Interviewer: The target is a bacterial DUF3846 domain-containing protein, with this sequence: MPSGQTKILRTDGTEEIINRKVPWTELETILNCDCFDTVNLHDGHVMLVDDNGIADAKQINHKATDLYHGVCRPGTTFPIVGDVAIVWDEDFA

The starting design is a 66-residue minibinder: MTARERARRYREAFLRYLPDHEIARALGRPQPSVDELGQEQVLTEEQLARAARRFYRRFLAALAEV

In silico complex, binder last:
Amino acid sequence: MPSGQTKILRTDGTEEIINRKVPWTELETILNCDCFDTVNLHDGHVMLVDDNGIADAKQINHKATDLYHGVCRPGTTFPIVGDVAIVWDEDFA
Amino acid sequence: MTARERARRYREAFLRYLPDHEIARALGRPQPSVDELGQEQVLTEEQLARAARRFYRRFLAALAEV
């Protein structure tokens, strides 16, 4: 993904590209979450995840789960749920 | 979620990602949970510091809403 873009990855597997850096508070609205946590991806991206997603019974995001497990200890089974955002680490400060 | 609770959650996230757990303990917070997203990741000190910095900035923004 080019620098200055934001990717939204939905639980149904669809992807949306926003052609700008999206502010943190706007991302909370887009992701429909009150608070998020982050996952550092190997390629210099950061994935934003709903910190309350499991408690809110959100659907598993299979693509996001695969990305997460790619940066975890082998054998990790913990899922990512809800829609996620993917941004460049350097853009998201 | 209230603005105060959001601020608390982001402060806790900031403390969770500090590169040195001894600093987090000295600040009086509970030890980070091992069942959160960060428990399974292998992060460099640079990645930890960047995450901590971002959560600190978001914590300050949430405080301004209280």

How does it sit?

Designer: Its first helix sets Arg6, Arg9 and Tyr10 against the target's Trp24, Glu28, Cys35 and Asp51. A loop and strand run past the target's Tyr68 and Phe78, and the second helix brings arginines to the target's Trp24 and Asp89. Every structure and outcome here is computed, and none is measured.

Interviewer: With asparagine in place of Gln39 and glutamate in place of Ala61, how well does it bind?

Designer: Probably better than before, so this mutant becomes the incumbent. Gln39, on the second strand, only grazes the target's Arg73. The shorter asparagine lies against the target's Tyr68 and Cys72 and hydrogen-bonds to the Val71 backbone. Position 61 has no steady contact either way, so Asn39 is the likelier cause, though it isn't isolated.

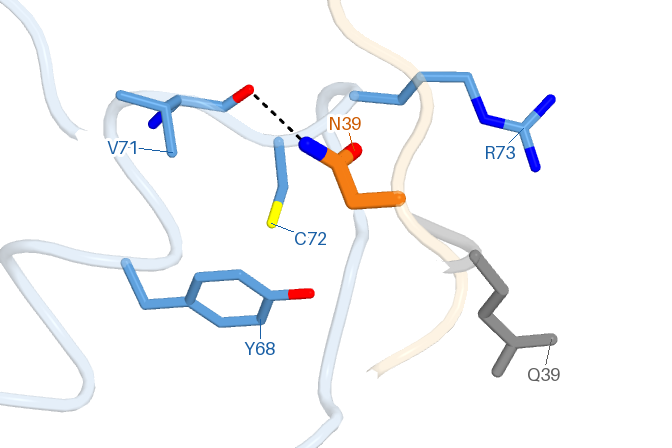
Asparagine in place of Gln39 near the target's Tyr68, Val71, Cys72 and Arg73, with the old side chain gray, the new one orange and target residues blue. Throughout, dashed lines are the polar contacts of just the one model drawn; the text follows the consensus of the predictions, so the two can differ.

Interviewer: If we put proline in place of Arg9 and phenylalanine in place of Tyr10, do we lose affinity?

Designer: Yes, predicted affinity falls sharply, and the mutant has no reliable pose. Arg9 had a salt bridge to the target's Asp51, and Tyr10 a hydrogen bond to the target's Phe36 backbone. Proline tends to break helices and phenylalanine lacks the hydroxyl, so either could be responsible.

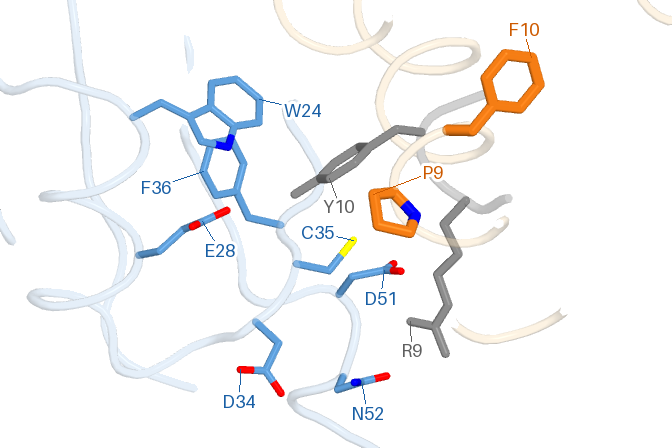
Proline in place of Arg9 and phenylalanine in place of Tyr10, overlaid on the earlier pose near the target's Trp24, Cys35 and Asp51.

Interviewer: Which way does binding move with leucine in place of Arg6 and methionine in place of Leu37?

Designer: Steeply downward in the prediction, with no trustworthy placement. Leucine cannot reproduce Arg6's salt bridge to the target's Glu28. Methionine also changes the loop residue resting on the target's Tyr68 and Phe78, and the two effects can't be separated.

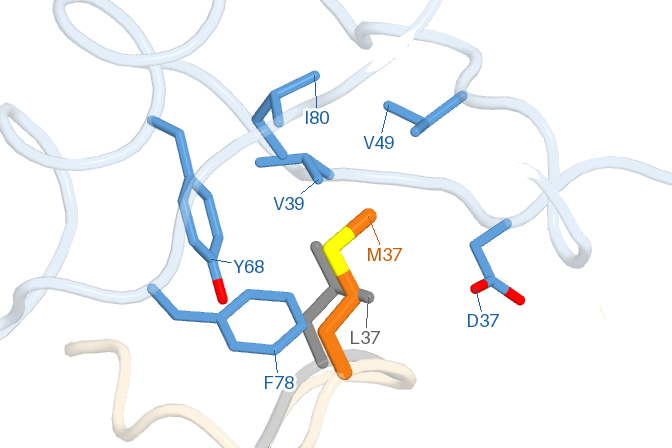
Methionine in place of Leu37, near the target's Val49, Tyr68 and Phe78.

Interviewer: Does lysine in place of Ala51 strengthen binding?

Designer: Yes, the model says it does, and Lys51 is carried forward. Alanine here on the second helix makes no lasting contact. Lysine lies along the target's Thr38 and hydrogen-bonds to its backbone. This edit stands alone, and its added reach plausibly explains the gain.

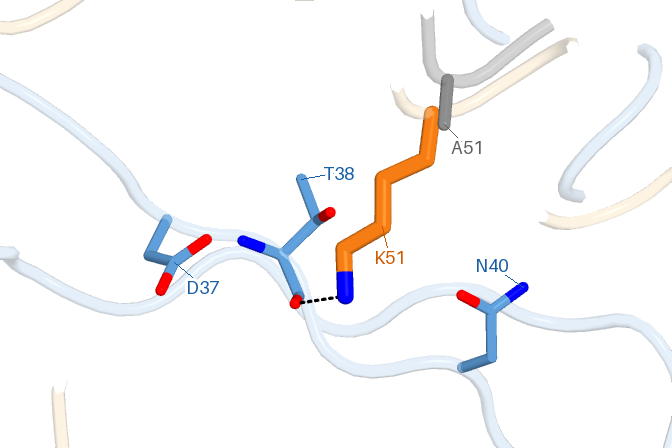
Lysine in place of Ala51, near the target's Asp37, Thr38 and Asn40.

Interviewer: Does the mutant with glutamate in place of Asp35 and arginine in place of Glu40 bind more tightly than the incumbent?

Designer: No, less tightly, by prediction. Asp35, on the first strand, hydrogen-bonds to the target's Tyr68, and the longer glutamate loses that contact. Arginine at 40 gives up a salt bridge to the target's Arg73 and puts like charges near each other. Both may contribute.

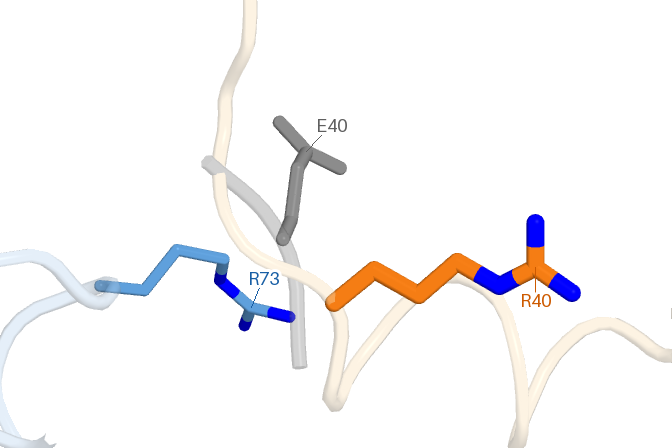
Arginine in place of Glu40, beside the target's Arg73.

Interviewer: Suppose I skip histidine in place of both Tyr10 and Gln41. Would I miss a better binder?

Designer: No, expected binding declines greatly. Tyr10 hydrogen-bonds to the target's Trp24, Glu28 and Phe36 backbone, whereas histidine only leans on the target's Cys35. His41 trades a backbone bond at the target's Asn40 for one at Val71 and adds packing, so I suspect position 10 more.

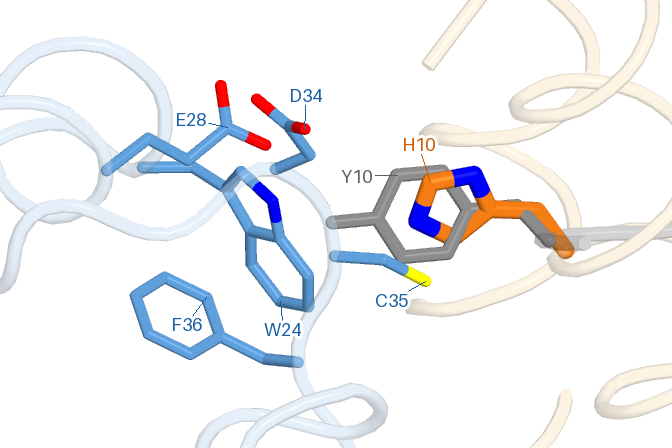
Histidine in place of Tyr10, near the target's Trp24, Glu28, Cys35 and Phe36.

Interviewer: How well does it bind with serine in place of Glu36?

Designer: Probably better, and this is the new incumbent. The loop's Glu36 holds a negative charge close to the target's Asp37 and Asp51. Serine is small and neutral, and hydrogen-bonds to both. That single edit seems to turn repulsion into attraction.

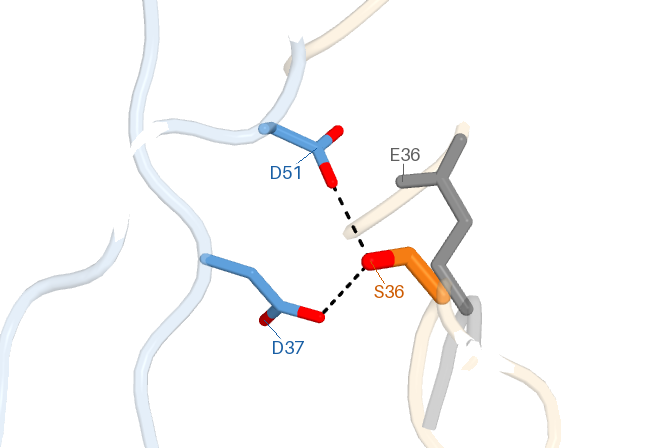
Serine in place of Glu36, beside the target's Asp37 and Asp51.

Interviewer: Do threonine in place of Arg9 and glutamine in place of Lys51 cost us affinity?

Designer: Yes, a great deal of computed affinity. Threonine still touches the target's Cys35 but loses arginine's bonds to Asp51 and Asn52. Gln51 still hydrogen-bonds to the target's Thr38, which points toward position 9, although a positive charge goes at both sites.

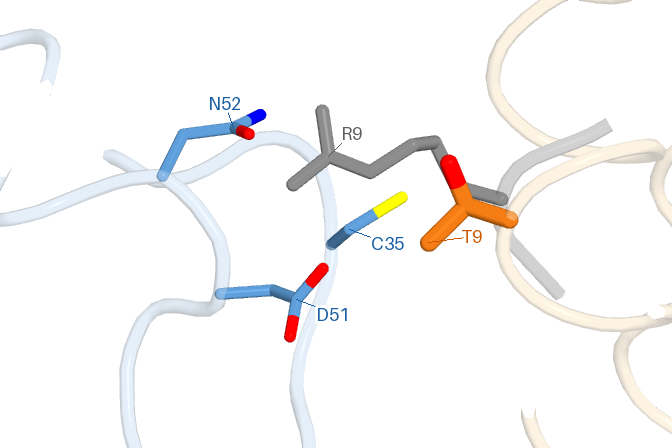
Threonine in place of Arg9, near the target's Cys35, Asp51 and Asn52.

Interviewer: Where does binding go with isoleucine in place of Tyr10 and glutamine in place of Leu37?

Designer: Far downward, as modelled, and the pose is uncertain. Isoleucine offers neither tyrosine's ring nor its hydroxyl, and glutamine brings a polar group to where leucine met the target's aromatic Tyr68 and Phe78. Either could unsettle the interface.

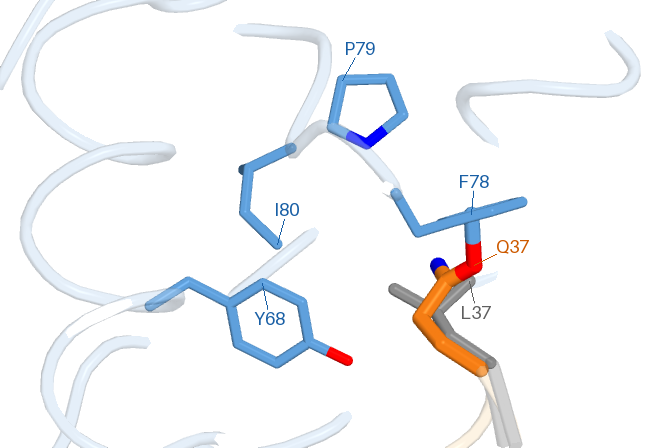
Glutamine in place of Leu37, near the target's Tyr68, Phe78 and Ile80.

Interviewer: Do leucine in place of His21 and isoleucine in place of Val42 strengthen binding?

Designer: No, predicted binding stays about the same, and the incumbent stands. Neither position, on the first helix and second strand respectively, steadily touches the target before or after.

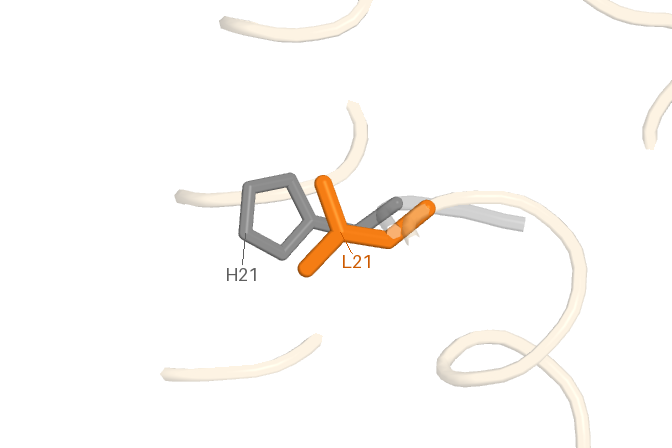
Leucine in place of His21, with no target residue near enough to draw.

Interviewer: Is binding tighter with tyrosine in place of Leu43 and lysine in place of Arg54?

Designer: No, it is predicted to be weaker. Tyr43 rests on the target's Asn40 as leucine does. On the second helix, Lys54 keeps the salt bridge to the target's Asp89 but loses contact with Trp24. Arginine's broad, flat tip may suit that ring better, though the edits come together.

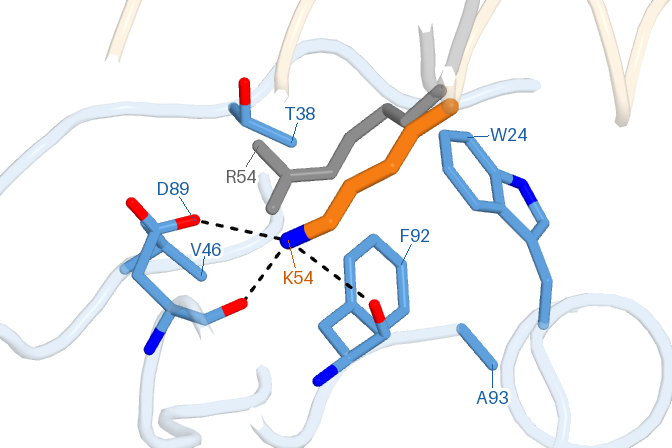
Lysine in place of Arg54, near the target's Trp24, Asp89 and Phe92.

Interviewer: Suppose I skip alanine in place of Leu37 with glutamate in place of Arg57. Would I miss a better binder?

Designer: Yes, it is expected to bind better, and both edits join the incumbent. Alanine keeps contact with the target's Phe78 but leaves Tyr68, and Glu57 loses arginine's hydrogen bond to the target's Ala93 backbone. Elsewhere, the binder's Arg50 gains a salt bridge to the target's Glu90. The edited residues only shed contacts, so they don't readily explain the gain.

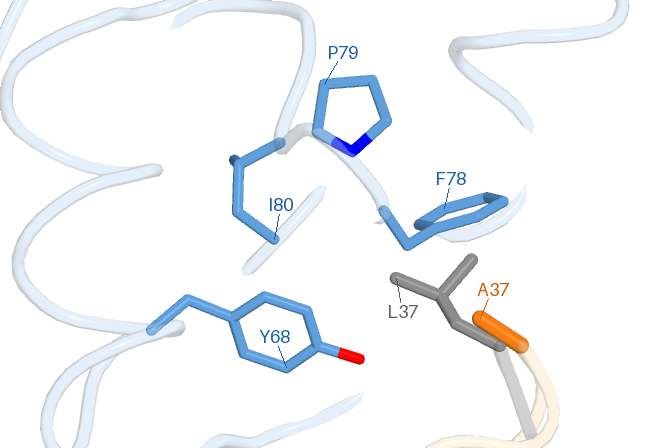
Alanine in place of Leu37, near the target's Tyr68, Phe78 and Ile80.

Interviewer: How does it bind with serine in place of Thr2?

Designer: Probably about as well as before, so Thr2 stays. Neither residue, at the start of the chain, keeps hold of the target.

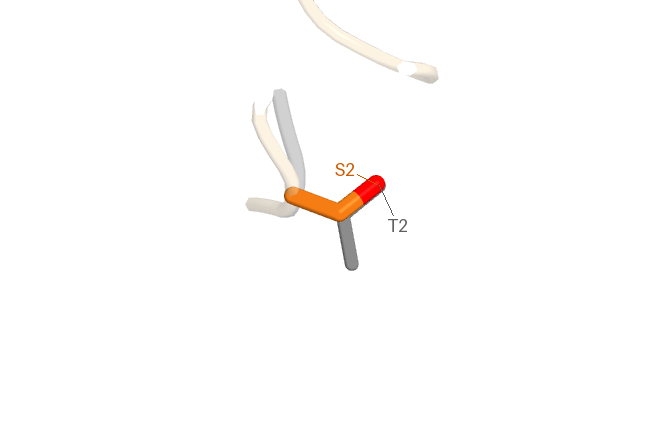
Serine in place of Thr2, with no target residue within drawing range.

Interviewer: If we put lysine in place of Arg9 and glutamate in place of Asp35, do we lose affinity?

Designer: Yes, predicted affinity drops heavily, and the binder shifts position. Lysine still reaches the target's Cys35 and Asn52 but loses both links to Asp51, suggesting that charge alone cannot replace arginine's forked tip. Glu35 again loses the bond to the target's Tyr68, so it may share the blame.

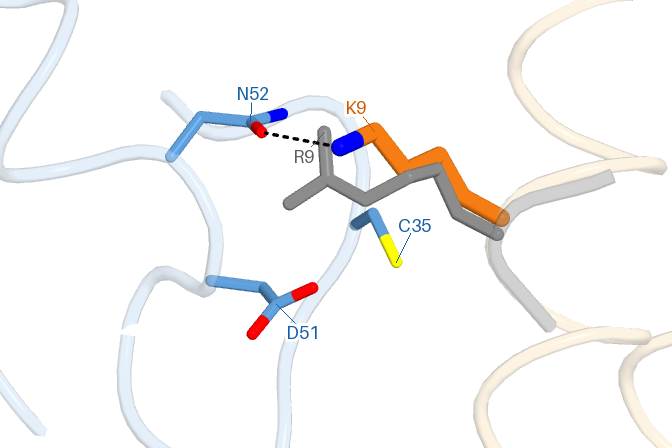
Lysine in place of Arg9, near the target's Cys35, Asp51 and Asn52.

Interviewer: Which way does binding move with leucine in place of Lys51 and proline in place of Glu61?

Designer: Sharply downward in the model, which finds no dependable pose. Leucine's side chain cannot hydrogen-bond to the target's Thr38 backbone. Glu61 only brushes the target's Thr25, but proline there could distort the second helix.

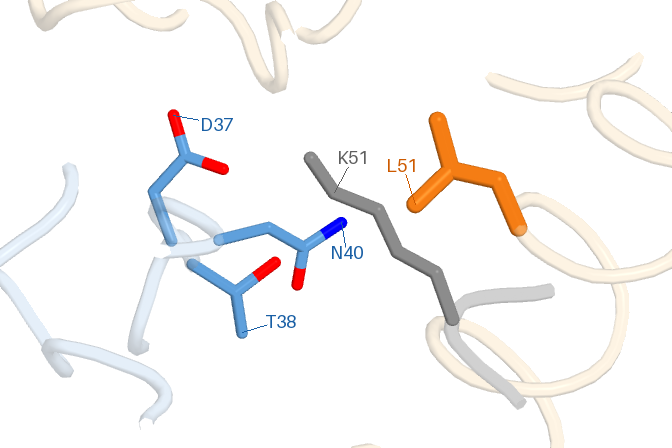
Leucine in place of Lys51, near the target's Asp37, Thr38 and Asn40.

Interviewer: Do methionine in place of Tyr10 and tyrosine in place of Arg54 strengthen binding?

Designer: No, computed binding gets weaker. Of Tyr10's contacts, methionine keeps only the target's Cys35. Tyr54 lies against the target's Trp24, Thr38 and Phe92 but lacks arginine's salt bridge to Asp89 and its backbone bonds. Packing apparently doesn't make up for the lost polar links.

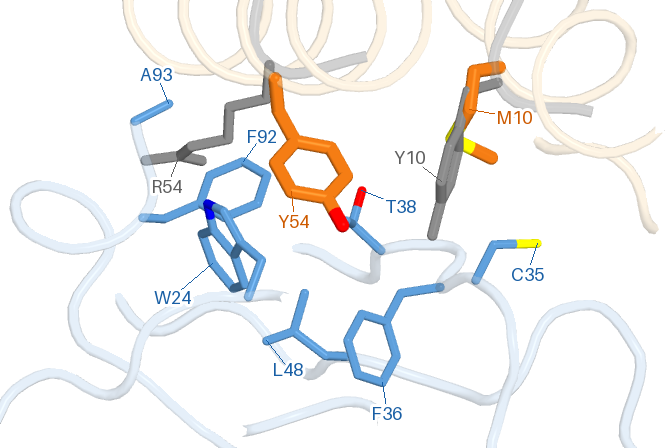
Methionine in place of Tyr10 and tyrosine in place of Arg54, near the target's Trp24, Cys35, Thr38 and Phe92.

Interviewer: Does the mutant with asparagine in place of Gln41 and phenylalanine in place of Arg58 bind more tightly?

Designer: No, far less tightly by prediction, and its placement is doubtful. Gln41 hydrogen-bonds to the target's Asn40 backbone, which asparagine may be too short to reach. Arg58 lies against the target's Trp24, and phenylalanine might fit there poorly. Neither explanation is isolated.

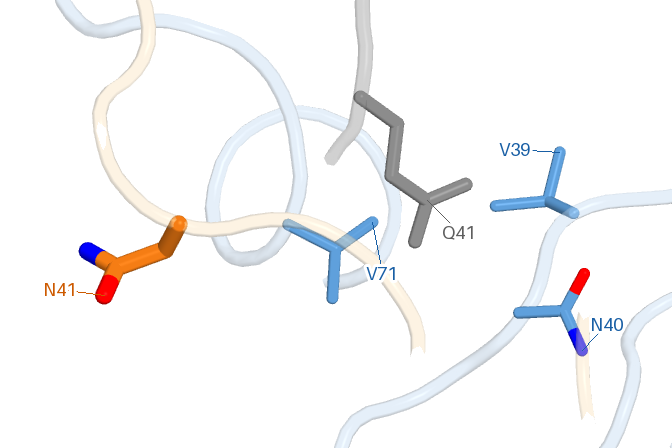
Asparagine in place of Gln41, overlaid on the earlier pose near the target's Val39, Asn40 and Val71.

Interviewer: Would skipping lysine in place of Arg16 mean missing a better binder?

Designer: No, predicted binding declines steeply. Both side chains, on the first helix, only skim the target's Asp37. Elsewhere, the binder's Arg9 loses its bond to the target's Asp51 backbone and the binder's Ala37 leaves the target's Phe78, but the contacts don't account for so large a fall.

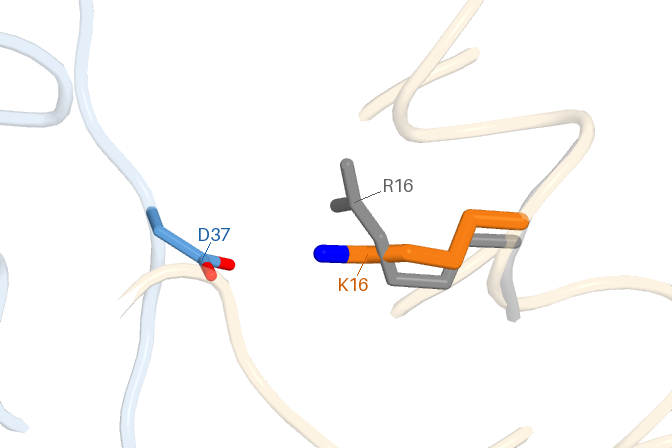
Lysine in place of Arg16, near the target's Asp37.

Interviewer: Which design comes out best overall?

Designer: The incumbent carrying Ser36, Ala37, Asn39, Lys51, Glu57 and Glu61. It has a confidently modelled interface and is predicted to bind far better than the start. Its sequence is: MTARERARRYREAFLRYLPDHEIARALGRPQPSVDSAGNEQVLTEEQLARKARRFYERFLEALAEV

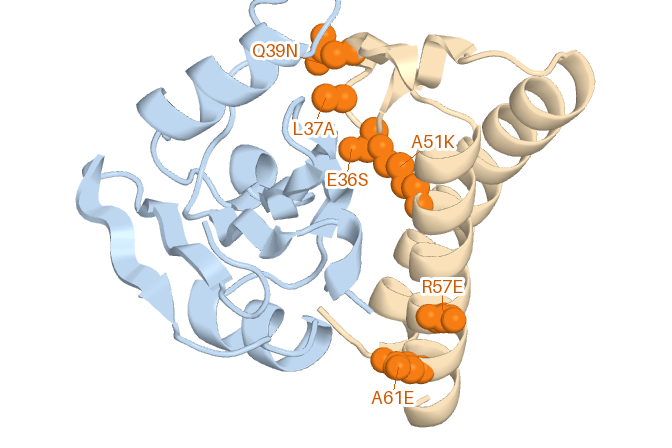
The final complex, with the target pale blue, the binder pale orange and the side chains that differ from the start as orange spheres.

Interviewer: So what does this target want from a binder?

Designer: The predictions favor arginines at binder positions 6, 9 and 54, facing the target's Glu28, Asp51 and Asp89, and tyrosine at 10 for packing and hydrogen bonding around the target's Trp24. That evidence comes from paired edits, as does the support for Asp35, Ala37 and Asn39 around the target's Tyr68 and Phe78, and for keeping Glu40, Gln41 and Arg58.

The clearest lessons come from single edits: a small, neutral hydrogen bonder at 36 beside the target's Asp37 and Asp51, lysine at 51 to reach the target's Thr38, and arginine retained at 16. The predictions argue against an acidic residue at 36, prolines in the helices, and treating lysine as interchangeable with arginine.